The target is YBR096W, a probable thioesterase from Saccharomyces cerevisiae. Its binding site is largely hydrophobic, formed by a helical stretch rich in aromatic side chains and by neighbouring loops.

Target sequence: MGVCTIFRWLFAAYLLSSYKSLPGAYFVRFYYYVIQNLFLPMFTGFETENIKKLEKNEYGCFSYTSLDTYASPFECDFYFHKSNSTYFAELDISRGNLMCKIFQKLMLNSKHYPYIPVANVFTNFLKEIKPFQKYSVSSRIICWDEKWIYVMSRFTIKKGTVLCSLSLTKYVLKDGRKTIKPKDALEYCGLYNEKVAKISEDNLKLLTERCGFHETVPLENLSQEYCSEI

Starting design, a 73-residue minibinder: GLEEELMKVVDDFVANEDPSQDEALISFIKIMKLLRKIYDANGKNKELLAKLIAESLGAWMAHFFAVSARRQQ

The binder meets the site with helices 2 and 3, which cover target residues from P23 to F43 and reach the loop around Y113. All structures and outcomes here are computed predictions, and none comes from an experiment.

## Round 1: I29→M and F64→G

The variant with I29→M in helix 2 and F64→G in helix 3 is predicted to bind far more strongly than the starting design. Both substitutions are kept.

Binder I29 only grazes the target, whereas the longer, flexible methionine lies against target L38, Y113 and P114. Glycine at binder position 64 gives up most of the contact with target F27. Better reach at 29 or relief of crowding at 64 could explain the gain, but their effects cannot be separated.

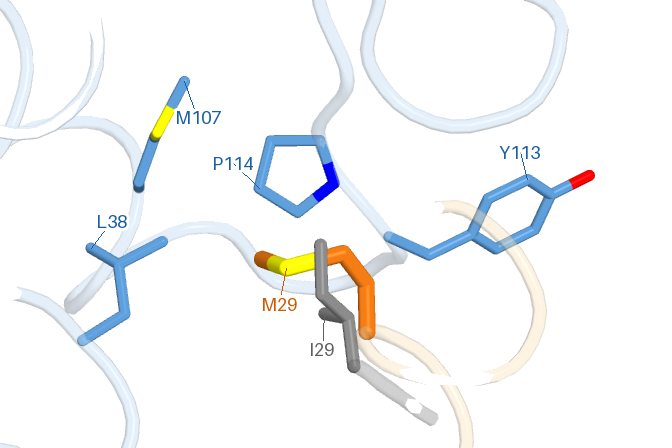
Binder I29→M, with the old side chain gray, the new one orange, and target L38, M107, Y113 and P114 blue. The close-ups each come from a single predicted structure, whose polar contacts are dashed; the discussion ignores those that don't recur across predictions.

## Round 2: S68→D

Following S68→D in helix 3, predicted affinity rises above that of the best design so far, and the substitution is carried forward.

The serine touches target F27. Aspartate extends that contact to target G24 and Y26 and hydrogen-bonds to the backbone of G24 and F27. A target helix begins here, a setting that generally suits a carboxylate, and the fuller fit against it probably accounts for the gain.

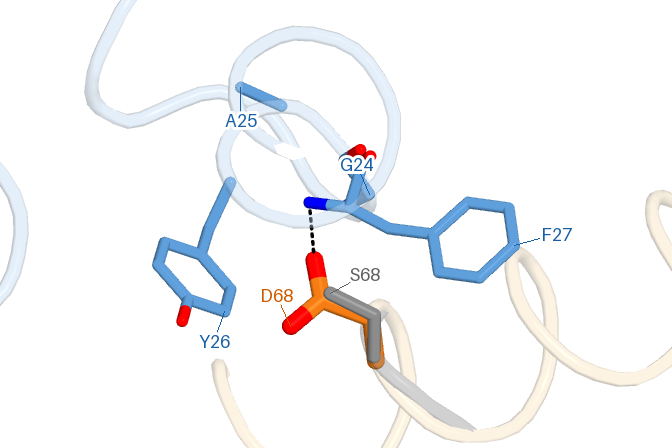
Binder S68→D beside target G24, A25, Y26 and F27.

## Round 3: F65→I

With F65→I in helix 3, the modelled association seems to hold, and the best design so far is unchanged.

Phenylalanine spans target G24, F27 and V28, while the smaller isoleucine retains only V28. The ring's extra reach appears dispensable.

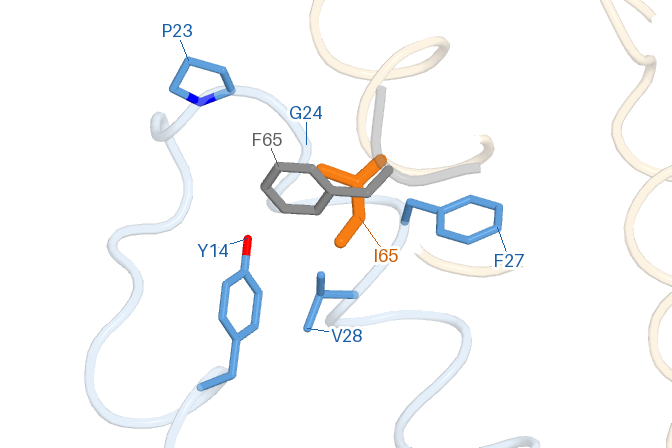
Binder F65→I near target G24, F27 and V28.

## Round 4: L25→F and R36→K

The variant with L25→F and R36→K, both in helix 2, is predicted to bind about as strongly as the best design so far. Neither is kept.

Binder F25 preserves leucine's contacts with target Y31 and Y115 and adds V34, L38 and M107. Binder K36 still rests on target M42 and F43 but lacks arginine's hydrogen bond to the M42 backbone. A gain and a loss may cancel, or both may be small.

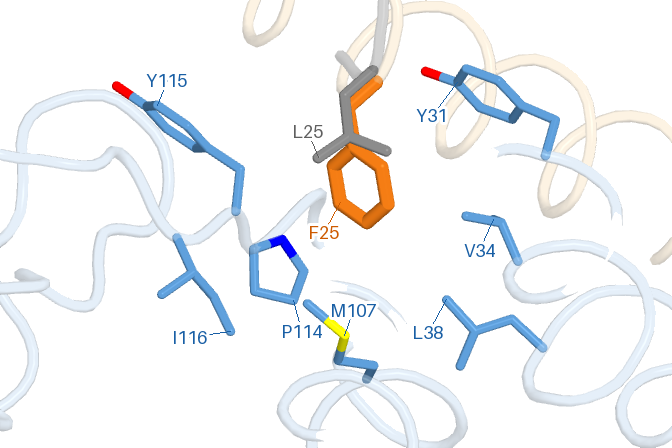
Binder L25→F among target Y31, V34, L38, M107 and Y115.

## Round 5: A24→M and R36→K

After A24→M and R36→K in helix 2, computed affinity stays level with the best design so far, so the pair is set aside.

Binder A24 scarcely reaches target Y31, while methionine lies against both F27 and Y31. Lysine again loses the bond to target M42, this time adding contact with F46. The extra hydrophobic contact brings no evident net benefit.

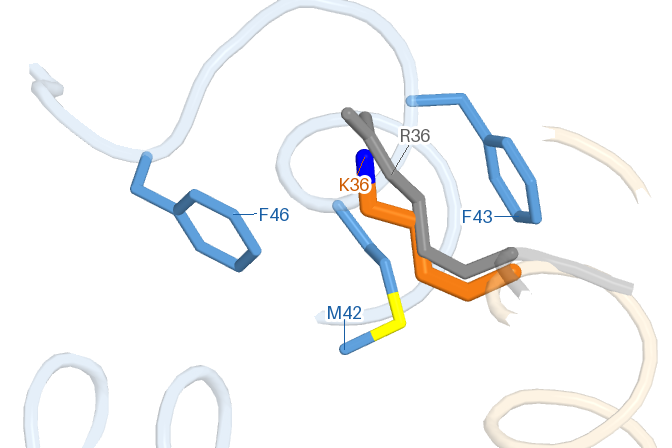
Binder R36→K beside target M42, F43 and F46.

## Round 6: D22→Y, L25→F and R36→N

With D22→Y, L25→F and R36→N in helix 2, the predicted association deteriorates relative to the best design so far. All three are dropped.

Binder Y22 keeps aspartate's contact with target P117, adds Y115 and bonds to the V118 backbone, while binder F25 sits as in round 4. The short asparagine at 36 loses target F43 and the backbone bond to M42. Elsewhere, binder Q21 loses its hydrogen bond to target Y26. Reduced reach at 36 is a plausible cause, though the tyrosine may also contribute.

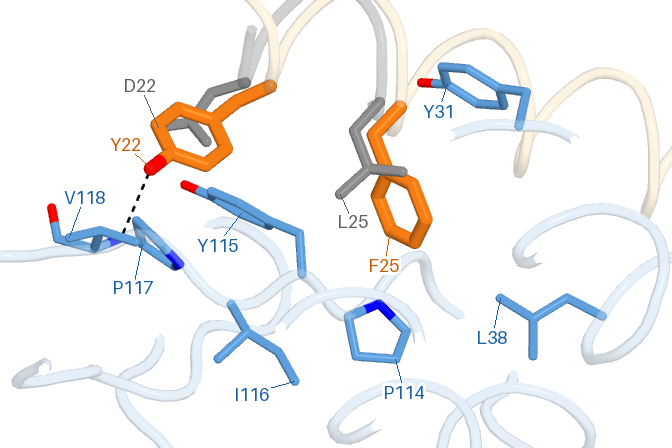
Binder L25→F and D22→Y with target Y31, L38, Y115, P117 and V118.

## Round 7: A24→M, M32→S and F65→I

Combining A24→M and M32→S in helix 2 with F65→I in helix 3 gives a variant expected to bind slightly more strongly than the best design so far. All three are carried forward.

Binder M24 gains target F27, and binder I65 again keeps only target V28. Serine at 32 stays against target F39 and M42 but gives up L38. Only M32→S has not been tried before, yet it is not tested alone, so the credit belongs to the combination. The contacts offer no clear explanation.

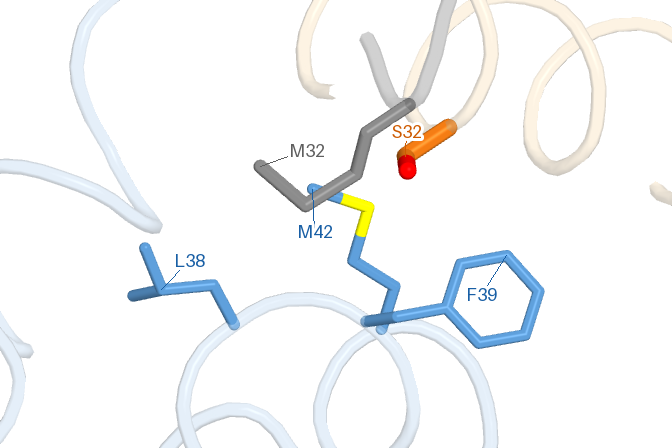
Binder M32→S beside target L38, F39 and M42.

## Round 8: K33→T

Following K33→T in helix 2, predicted affinity is maintained, and the best design so far keeps its lysine.

That lysine touches target M42 and Y113 and hydrogen-bonds to the backbone of M107, S110 and H112. Threonine retains only the Y113 contact. The lost bonds may be worth little because water can satisfy the same groups.

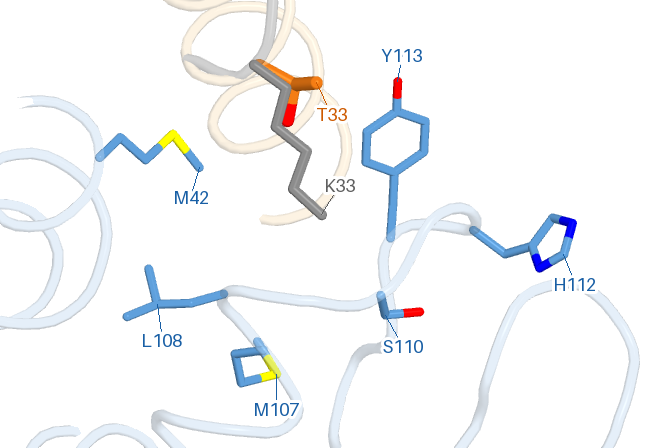
Binder K33→T with target M42, M107, S110, H112 and Y113.

## Round 9: D22→W

With D22→W in helix 2, the computed association seems to match that of the best design so far. Aspartate stays.

Both side chains lie against target Y115 and P117, and tryptophan adds I116. Binder L25 and I26, however, lose touch with target Y115, so the large ring may simply redistribute contact along this loop.

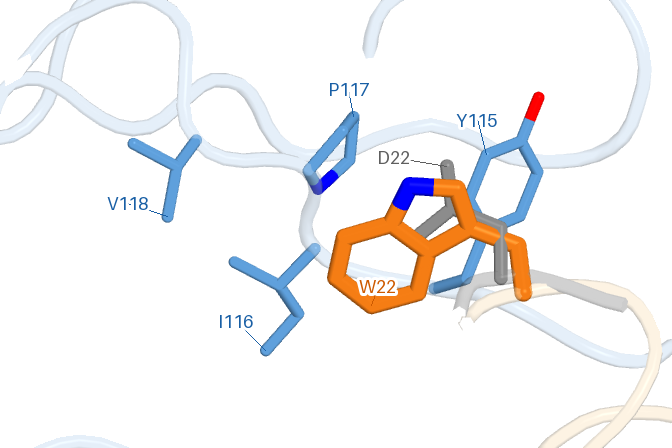
Binder D22→W near target Y115, I116, P117 and V118.

## Round 10: R36→K and D68→Q

The variant with R36→K in helix 2 and D68→Q in helix 3 is predicted to bind about as strongly as the best design so far, and is not adopted.

Here lysine preserves both the backbone bond to target M42 and the contact with F43. Glutamine loses aspartate's hydrogen bonds but still covers target G24, Y26 and F27. This suggests that fit at binder position 68 matters more than the charge or those particular bonds.

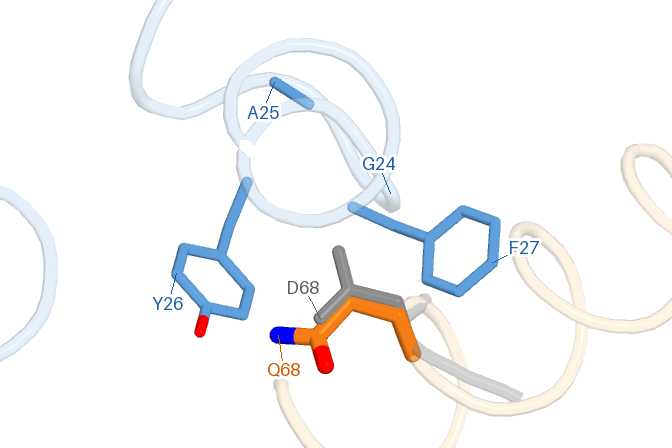
Binder D68→Q beside target G24, A25, Y26 and F27.

## Round 11: W60→F

After W60→F in helix 3, modelled affinity is essentially unchanged, and the best design so far stands.

Either ring rests against target F27 and Y31, so the smaller aromatic appears sufficient for this patch.

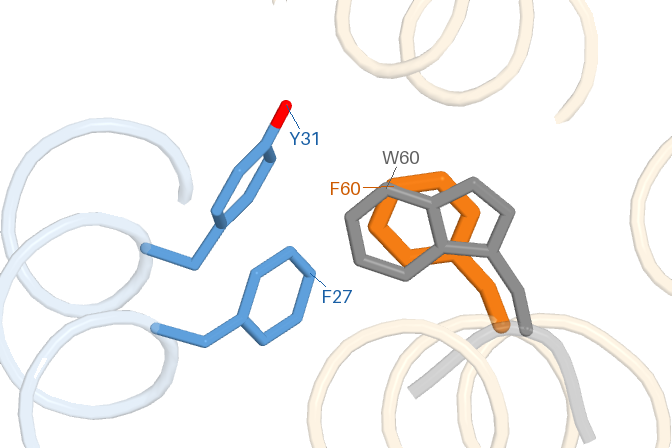
Binder W60→F with target F27 and Y31.

## Round 12: R36→I, G64→Y and D68→V

With R36→I in helix 2 and G64→Y and D68→V in helix 3, the predicted association deteriorates sharply from the best design so far. None is kept.

The binder cannot be placed reliably, so its new contacts are unknown. The substitutions remove side chains that bonded to the backbone of target M42, G24 and F27, and restore bulk near F27. Crowding at 64, or poor fit of the short, branched residues at 36 and 68, could be responsible.

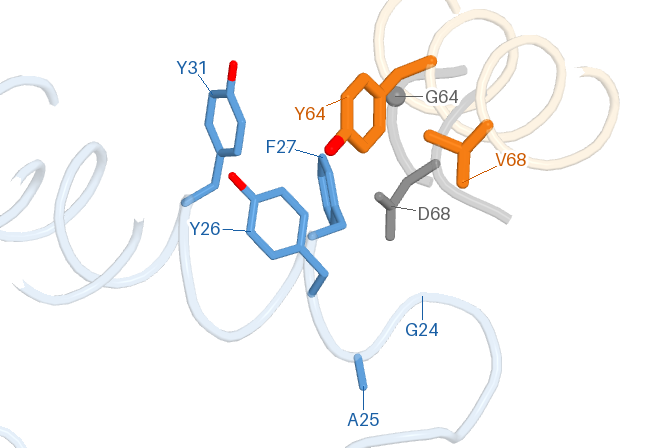
Binder D68→V and G64→Y with target G24, Y26, F27 and Y31.

## Round 13: W60→F and M61→F

The variant with W60→F and M61→F in helix 3 is expected to bind about as strongly as the best design so far, which remains in place.

Binder F60 keeps tryptophan's contacts. Binder M61 touches target F27, and phenylalanine extends this to Y31 and I35. Again, wider hydrophobic contact gives no apparent advantage.

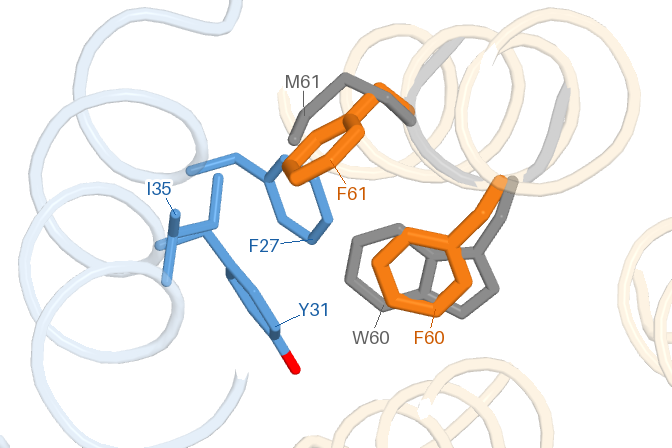
Binder M61→F and W60→F beside target F27, Y31 and I35.

## Round 14: L25→F

Following L25→F alone in helix 2, predicted affinity remains at the level of the best design so far. Leucine is retained.

The ring once more adds target V34, L38 and M107. The hydrogen bond to target Y31 persists, as it comes from the binder's backbone. Tested in isolation, the larger side chain appears tolerated but unnecessary.

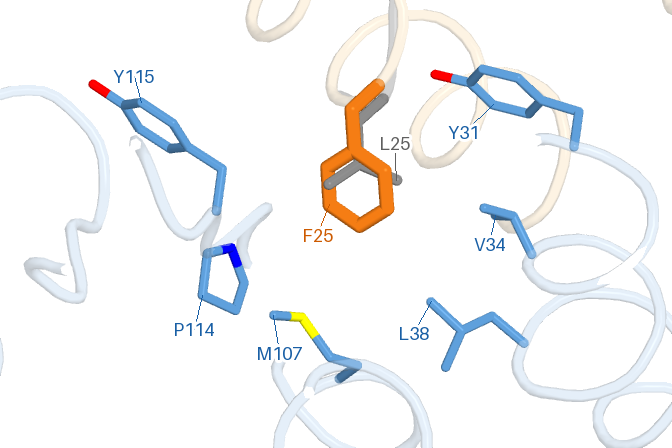
Binder L25→F among target Y31, V34, L38, M107 and Y115.

## Round 15: W60→F and Q72→E

With W60→F and Q72→E in helix 3, the modelled association seems to hold, leaving the best design so far as it is.

Binder F60 again meets target F27 and Y31. Near the binder's end, glutamine and glutamate alike only brush the target around P23, which is probably why the added charge matters little.

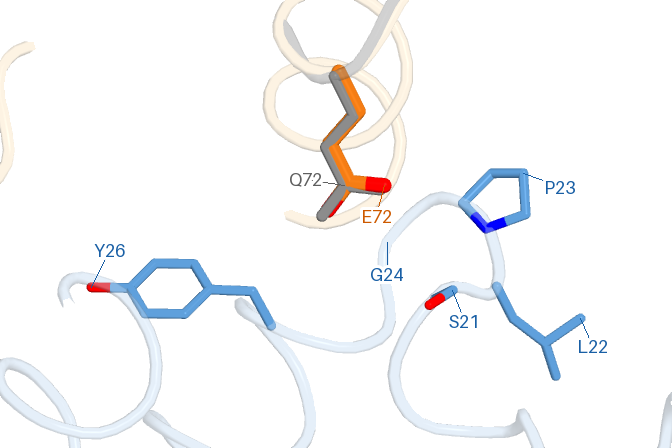
Binder Q72→E near target S21, L22, P23, G24 and Y26.

## What the predictions favor

The best design overall comes from round 7 and is predicted to bind far more strongly than the start. It carries A24→M, I29→M, M32→S, F64→G, F65→I and S68→D.

Final sequence: GLEEELMKVVDDFVANEDPSQDEMLISFMKISKLLRKIYDANGKNKELLAKLIAESLGAWMAHGIAVDARRQQ

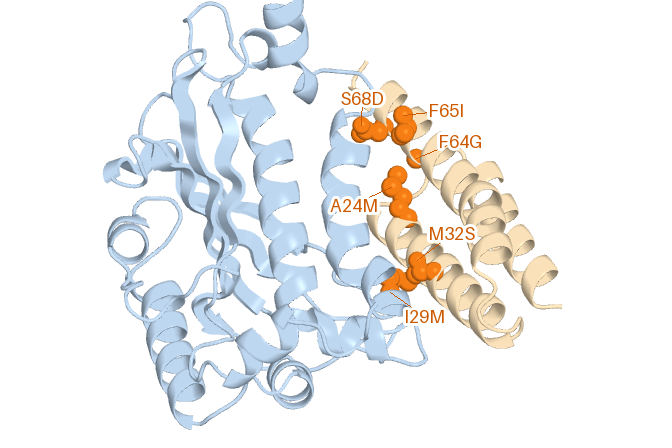
The final complex, with the target pale blue, the binder pale orange and side chains that differ from the start as orange spheres.

The predictions favor a hydrophobic binder face along the target's helical stretch. Binder F28 lies against target Y31, V34, I35 and F39, while binder L35, Y39, L49, I53 and L57 cover target F39 and F43, although none of these positions is varied. At binder position 60, either tryptophan or phenylalanine serves.

The clearest preferences in the binder are for a flexible methionine at 29, reaching target L38, together with glycine at 64, and for a polar side chain at 68 long enough to cover target G24, Y26 and F27. Binder position 36 suits a long arginine or lysine that reaches target F43.

The combinations to avoid pair a shorter residue at binder position 36 with aromatics at 22 and 25, or with tyrosine at 64 and valine at 68, though no single culprit is isolated. Larger rings at 22, 25 or 61 bring no predicted gain, and losing the hydrogen bonds of binder K33 brings no evident cost. On this target, where a contact lies appears to matter more than how many a side chain makes.